Mutating a minibinder against an EthD family reductase

The target is an EthD family reductase from Chloroflexota.

Target sequence, possibly a single domain of the protein: MYKLVIIVPRQSVIHSLQEHWPKFLHLAERMPGLVRESHTRPHTYLYGMQRLELIQEFYFPDLPALEAALLSDVGQAAGSMLQEITGGRVTVLIAEHMEASLPIEATDAA

Starting minibinder, 85 residues: MSKREKERIRSIIILALFSKEAAIELAEIFDNASEEEKEQFRRDVKEIARKYKLKGKRKRVLKKIEKMVESGDGAKYIEAILAEL

Predicted complex (target, then binder):
Amino acid sequence: MYKLVIIVPRQSVIHSLQEHWPKFLHLAERMPGLVRESHTRPHTYLYGMQRLELIQEFYFPDLPALEAALLSDVGQAAGSMLQEITGGRVTVLIAEHMEASLPIEATDAA
Amino acid sequence: MSKREKERIRSIIILALFSKEAAIELAEIFDNASEEEKEQFRRDVKEIARKYKLKGKRKRVLKKIEKMVESGDGAKYIEAILAEL
């Protein structure tokens, strides 16, 4: 599985970001081939000097599907909106995503 | 050239249409690329331009990236690319 990862750094003036973020999400959710999404807001830092506002992820079945979504009309419009609401202060990357469930400890079966 | 290397080249071109940070990375990767890799960049940019109907800003950015890969010099074109983003 592949994902588009959007990392927005904390900014001194971010009220515009919070106001417009829901509209961006509603637009981006329409990208073709989207499987799921994830929104992460940092709560408390244990370590690190760089501060983030949020991490948004969009999941696709494979790399061609992700790339086609970016180049679609919706993907192009969402990308333009992202640039506007972040003022260009954003990191965007494509990542291979692999995950596994941990085994559930079995109860005593007879 | 491996499948993963080809995919990385294509992906950074596409991301550069959307992000100043990705465009900076594109120019750096291109300038450090071998001639084989630079030729792959040229093929991928041409294919993207042919295959997709890019509009407005994305089309203008791609045009500058086309000039960059044809020139062989990322540093020469990075400011022109960033100006479109």

Every structure here is computed, and every verdict on binding comes from a prediction rather than a measurement.

The first candidate changes binder glutamate 28 to aspartate, and predicted affinity is essentially unchanged. The residue lies in helix 2 and has no steady contact with the target in either form, so shortening it while keeping its charge has little to disturb. The starting design remains the baseline, the design on which each new candidate is built and against which it is judged.

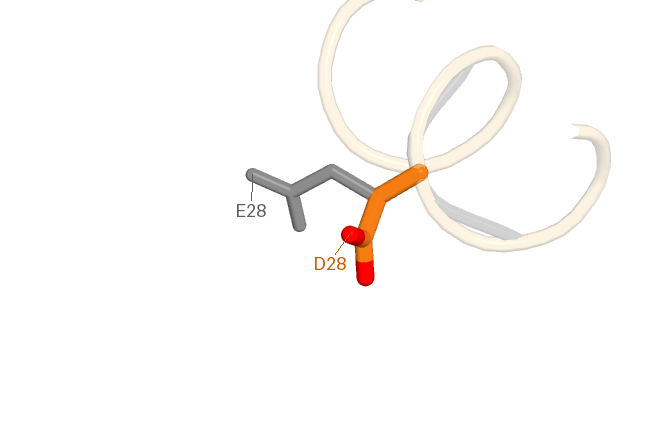
Glutamate 28 to aspartate, with the old binder laid onto the new pose, the old side chain gray and the new one orange; target residues, blue in close-ups, are too distant to appear here. Dashes in these pictures mark polar contacts in a single prediction; the text goes by what most predictions agree on, which may be fewer bonds.

Mutating isoleucine 14 to phenylalanine, in helix 1, makes predicted affinity fall sharply. Ile14 rests against target Glu67, Leu70 and Leu71, whereas the Phe14 binder cannot be placed with confidence. Both side chains are hydrophobic, so the likely difficulty is fitting a large, rigid ring against this target helix.

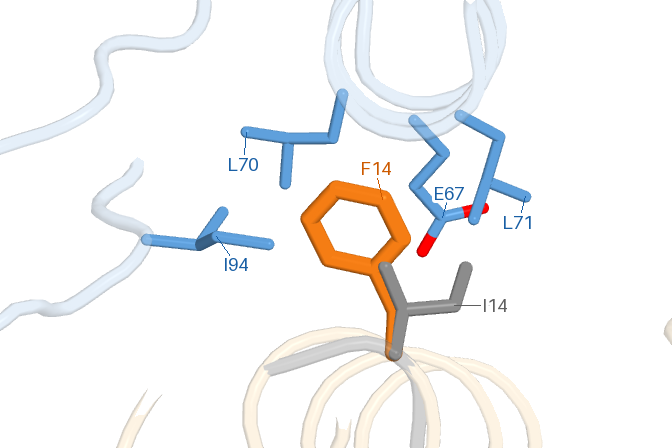
Isoleucine 14 to phenylalanine, laid onto the earlier pose beside target Glu67, Leu70, Leu71 and Ile94.

In helix 4, arginine 58 to glutamine is predicted to be advantageous. Arg58 lies against target Gln76 and hydrogen bonds to Ser80 and the backbones of Gln76 and Gly79; Gln58 holds no steady contact. The binder shifts, bringing its Phe18 onto target Leu71 and giving its Lys53 a backbone hydrogen bond with Gln76, while its Glu7, Arg10 and Ile14 lose some packing. The contacts do not clearly explain the gain, but they show that a residue rich in hydrogen bonds can still be replaceable. This candidate becomes the baseline.

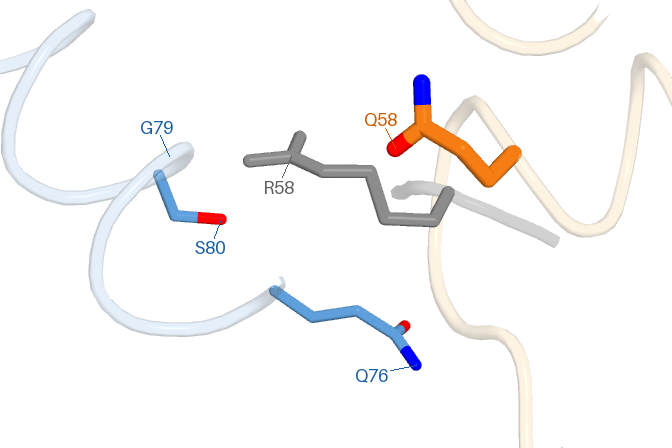
Arginine 58 to glutamine, with target Gln76, Gly79 and Ser80.

The next candidate combines phenylalanine 18 to asparagine with tyrosine 52 to tryptophan. Predicted affinity decreases greatly. Phe18, in helix 1, covers target Leu70 and Leu71, and Tyr52 reaches Leu71 from a loop; with both replaced, no reliable pose emerges. Removing a hydrophobic ring could be responsible, as could enlarging the other, and the effects cannot be separated.

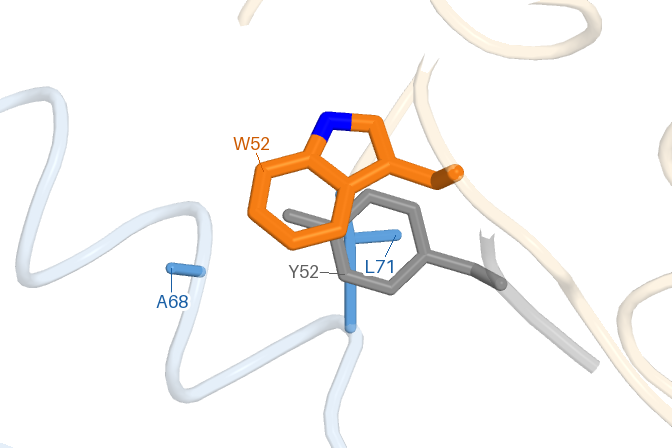
Tyrosine 52 to tryptophan, with target Ala68 and Leu71.

Serine 11 to glutamine, in helix 1, is predicted to be very damaging. The small serine hydrogen bonds to target Glu67, whereas glutamine only grazes Leu63, Glu67 and Ile94 in a shifted pose. Glutamine can form hydrogen bonds too, but its extra length probably puts the polar group out of position.

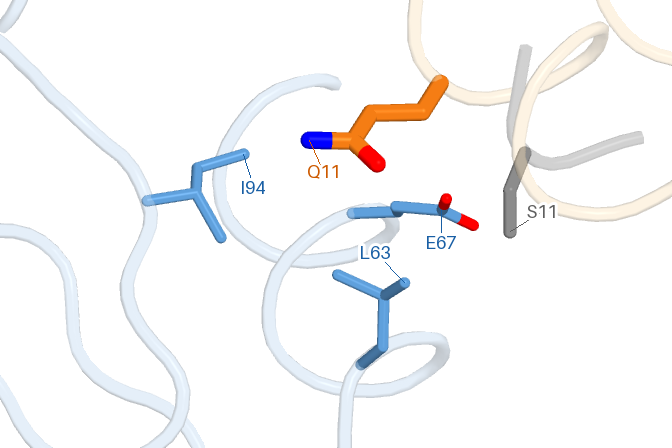
Serine 11 to glutamine, with target Leu63, Glu67 and Ile94.

Changing leucine 54 to serine brings a steep fall in predicted affinity. This loop leucine only brushes target Leu71 and Gln76, yet with serine the binder has no dependable pose. Such light contact hardly explains the loss; the leucine may help hold the loop in shape.

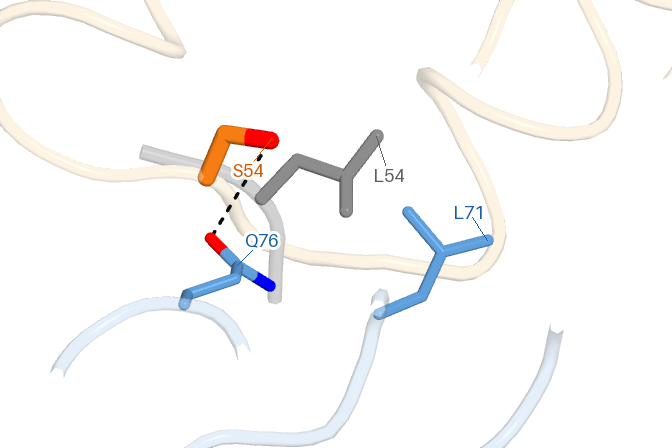
Leucine 54 to serine, with target Leu71 and Gln76.

With isoleucine 14 to valine and glutamate 28 to aspartate together, predicted affinity increases. Valine keeps the packing against target Glu67 and Leu71 with one carbon fewer, and Asp28 stays clear of the target. Since aspartate alone makes little difference in the starting design, valine is the likelier cause, though it is not tested alone. A tight space at position 14 would also fit the phenylalanine result. Both mutations enter the baseline.

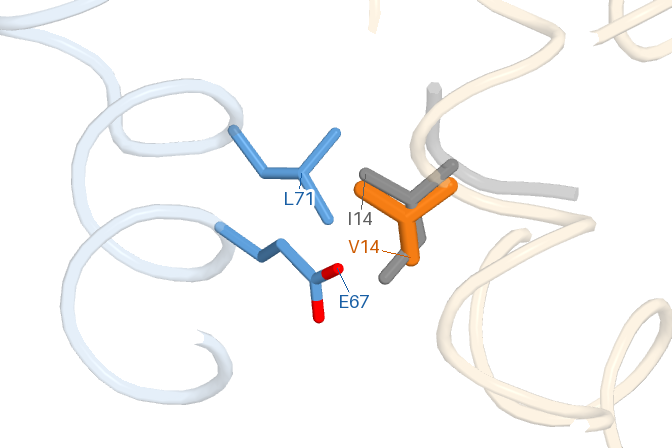
Isoleucine 14 to valine, with target Glu67 and Leu71.

Next comes tyrosine 52 to phenylalanine, for which predicted affinity decreases. Either ring sits against target Leu71, so the contacts leave the difference unexplained. Only the hydroxyl has been removed, which suggests that it contributes even without a steady hydrogen bond to the target in this baseline.

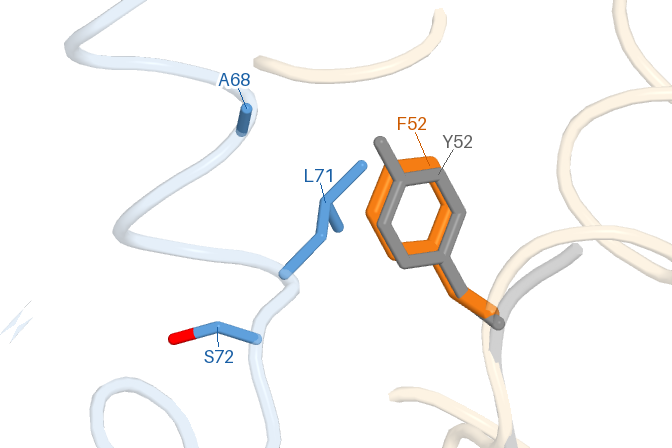
Tyrosine 52 to phenylalanine, with target Ala68, Leu71 and Ser72.

In the same loop, leucine 54 to tyrosine is predicted to be strongly damaging. Tyrosine presses on target Leu71 more fully than leucine does, but binder Lys55 loses its backbone hydrogen bond with target Gln76. With a small polar residue and a large aromatic one both disfavored, a reasonable inference is that the loop's geometry depends on leucine's size and shape.

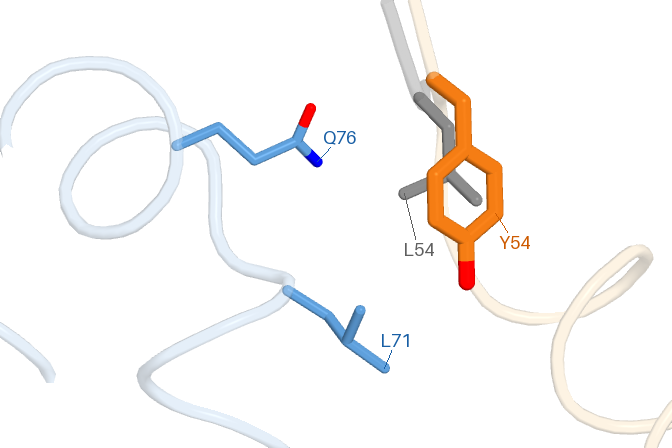
Leucine 54 to tyrosine, with target Leu71 and Gln76.

Serine 19 to asparagine is paired with lysine 20 to threonine, and predicted affinity falls. These residues sit where a loop leads into helix 2, and neither has a lasting target contact before or after. The pose shifts, perhaps through a change in this turn, but neither mutation can be singled out.

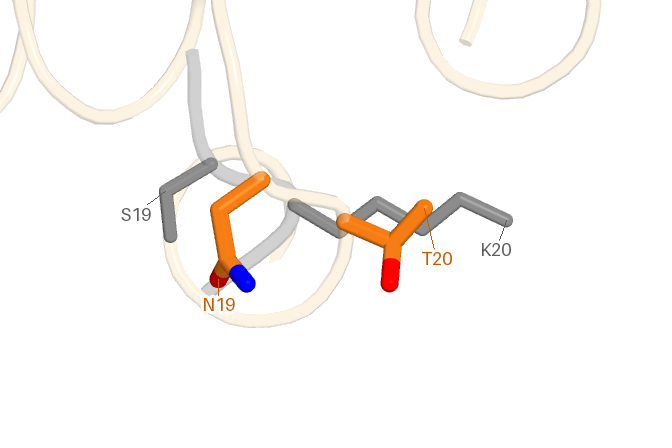
Serine 19 to asparagine and lysine 20 to threonine, with no target residue near enough to draw.

Leucine 17 to isoleucine, in helix 1, is predicted to be tolerated, with no clear gain or loss. Both isomers just reach target Leu71. As the pose shifts, binder Glu7 gains a hydrogen bond to target Tyr2 and packing against Leu63, while target Glu67 gains a salt bridge with binder Arg10 and loses its hydrogen bond with Ser11. These exchanges may roughly cancel, and the baseline keeps Leu17.

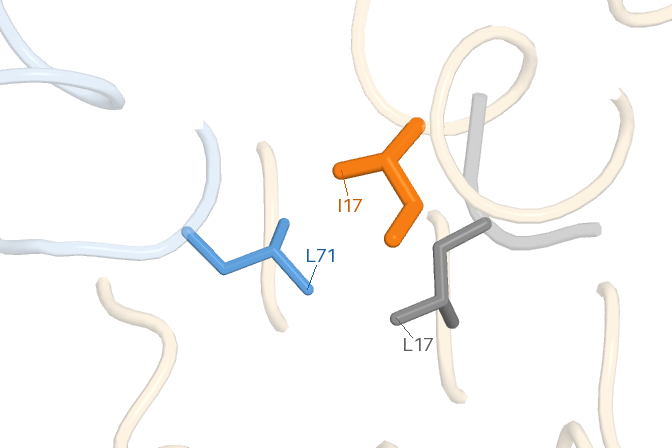
Leucine 17 to isoleucine, with target Leu71.

When the mutation is tyrosine 52 to leucine, predicted affinity decreases sharply. Tyrosine's packing against target Leu71 gives way to a complex that cannot be modelled confidently. Phenylalanine is less costly here, suggesting that a flat aromatic ring supplies something that hydrophobicity alone does not.

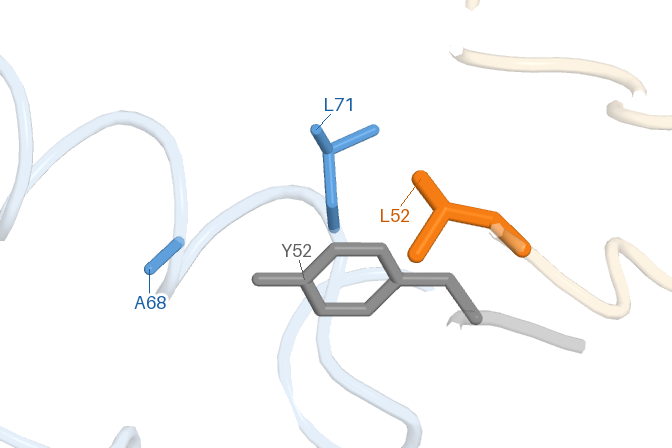
Tyrosine 52 to leucine, with target Ala68 and Leu71.

At the start of helix 2, lysine 20 to threonine is combined with glutamate 21 to glutamine. Predicted affinity rises. Neither old residue holds a steady target contact, nor does Thr20, but the neutral amide of Gln21 can donate a hydrogen bond, and the residue now bonds to target Gln83 and lies against Gly88. The binder also moves: its Arg4 forms a salt bridge with target Glu96, its Glu7 and Arg10 settle against Leu63 and Glu67 respectively, and its Phe18 leaves Leu71. The new contacts point toward Gln21, but the gain belongs to the pair, and both are carried forward.

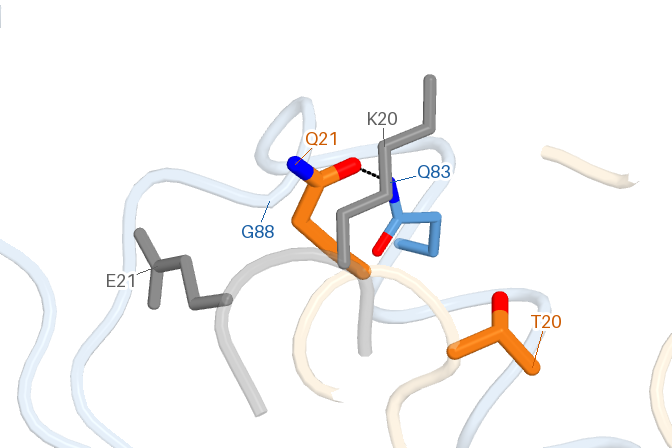
Lysine 20 to threonine and glutamate 21 to glutamine, with the old binder laid onto the new pose beside target Gln83 and Gly88.

Glutamate 47 to aspartate, in helix 3, increases predicted affinity. Neither side chain engages the target steadily, but target Glu67 changes partners. It gains a salt bridge with binder Lys51 and both packing and a hydrogen bond with Tyr52, while losing Arg10's packing and Ser11's hydrogen bond. The shorter acid seems to act indirectly, perhaps by changing how the nearby residues sit. Asp47 joins the baseline.

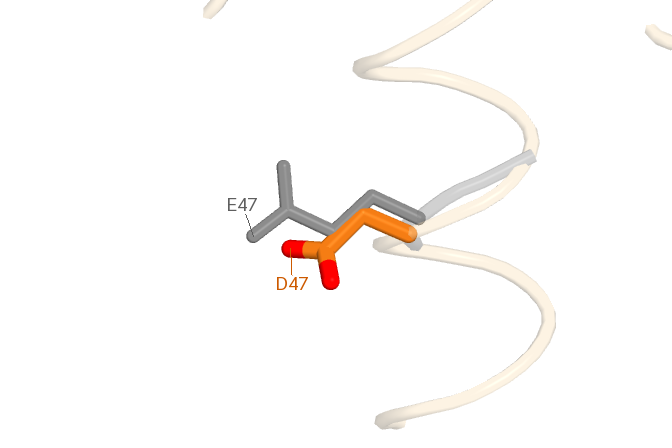
Glutamate 47 to aspartate, with no target residue near enough to draw.

Taken together, phenylalanine 18 to tyrosine and lysine 55 to isoleucine are predicted to be highly damaging. In this baseline, Phe18 nestles among target Leu4, Leu70, Gly75, Gly79 and Val92. Tyr18 hydrogen bonds to the Leu70 backbone and makes a backbone hydrogen bond with Gln83, but no longer packs against Leu4, Gly75 or Val92. In the loop, Ile55 keeps the backbone bond with target Gln76 but cannot replace lysine's salt bridge to Asp73. Binder Thr20 also loses a hydrogen bond it now has with target Gln83, and Lys51 and Tyr52 lose their polar links to target Glu67, although binder Ser11 and Ile48 gain contacts. A hydroxyl in a nonpolar pocket, the missing charge, or both could explain the result.

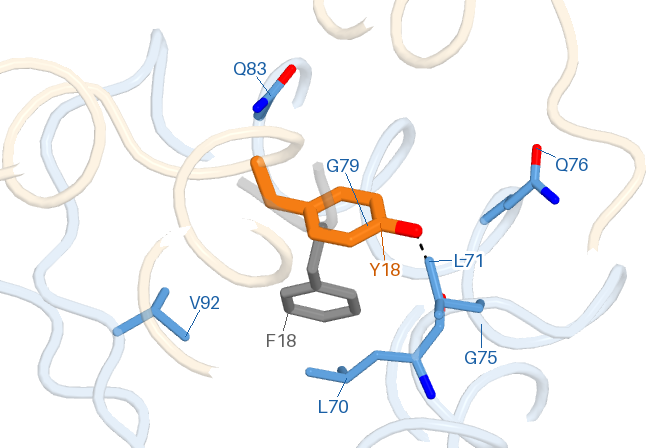
Phenylalanine 18 to tyrosine, with target residues including Leu70, Gln76, Gly79 and Gln83.

With tyrosine 52 to arginine, predicted affinity falls a long way. Arginine still lies along target Ala68 and Leu71 but loses tyrosine's packing and hydrogen bond with Glu67. Binder Lys51 loses its salt bridge and Leu54 its packing against target Leu71, while binder Arg10 and Ser11 regain contacts with Glu67. A positive charge near an acid does not guarantee a salt bridge, and the flexible chain probably supports this region less well than the ring.

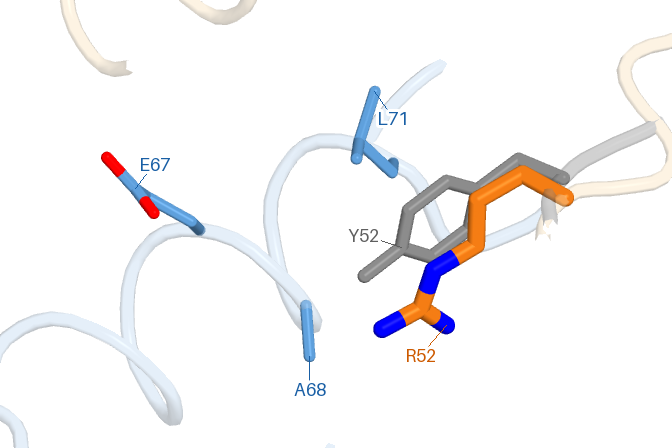
Tyrosine 52 to arginine, with target Glu67, Ala68 and Leu71.

Phenylalanine 18 to arginine produces a large decrease in predicted affinity. Where the ring fills a pocket reaching to target Leu4 and Val92, arginine only skims Leu70, Gly75, Ala78 and Gly79. The links from binder Thr20 to target Gln83 and from binder Lys51 to target Glu67 also disappear. This single mutation supports what the paired asparagine and tyrosine mutations only suggest: the pocket appears to prefer a nonpolar ring.

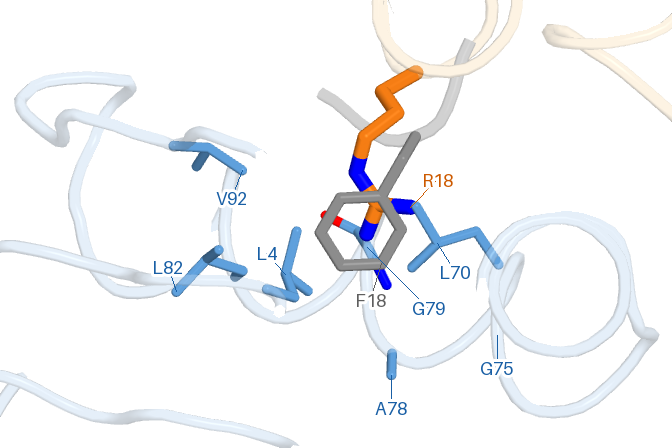
Phenylalanine 18 to arginine, with target residues including Leu4, Leu70, Gly75, Gly79 and Val92.

The best design overall is the baseline established by glutamate 47 to aspartate. It also carries Val14, Thr20, Gln21, Asp28 and Gln58. Its predicted affinity is far above that of the starting design, and its interface is modelled with confidence.

Final sequence: MSKREKERIRSIIVLALFSTQAAIELADIFDNASEEEKEQFRRDVKDIARKYKLKGKQKRVLKKIEKMVESGDGAKYIEAILAEL

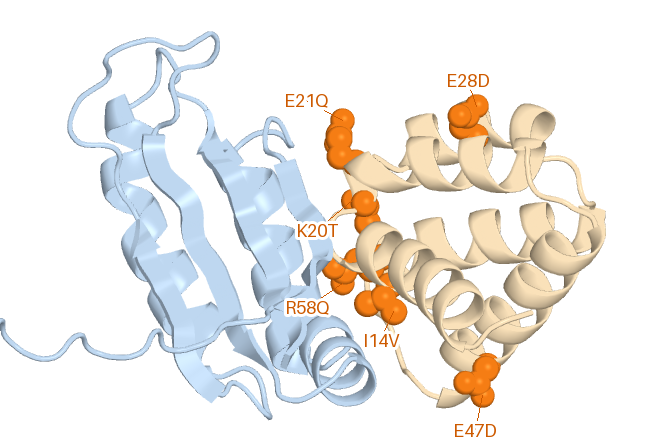
The final complex, with the target pale blue, the binder pale orange and the side chains that differ from the start as orange spheres.

Against this target, the predictions favor a binder that covers the hydrophobic surface around target Leu70 and Leu71 with closely fitting side chains. In binder helix 1, that means a nonpolar ring at position 18, reaching toward target Leu4 and Val92, and a compact hydrophobic residue such as valine at 14. Leucine and isoleucine serve about equally at 17, and binder Leu15, never varied, covers target Leu93 and Ile94. In the binder's loop, the predictions favor tyrosine at 52, where both ring and hydroxyl seem to count, and leucine at 54.

Around this core, the favored design meets the target's acids with positive side chains: binder Arg10 and Lys51 pair with target Glu67, Lys55 with Asp73, and Arg4 with Glu96, though none of these binder residues is mutated alone. Neutral polar residues line the rest of the rim, with binder Thr20 and Gln21 near target Gln83 and Gly88, and binder Gln58, which in the final model hydrogen bonds to the backbone of target Gln76. Aspartate is preferred to glutamate at binder position 47 despite having no steady contact. The predictions argue against a bulky ring at 14 or 54, serine at 54, glutamine in place of the small Ser11, a charged or probably any polar side chain at 18, and giving up the tyrosine at 52.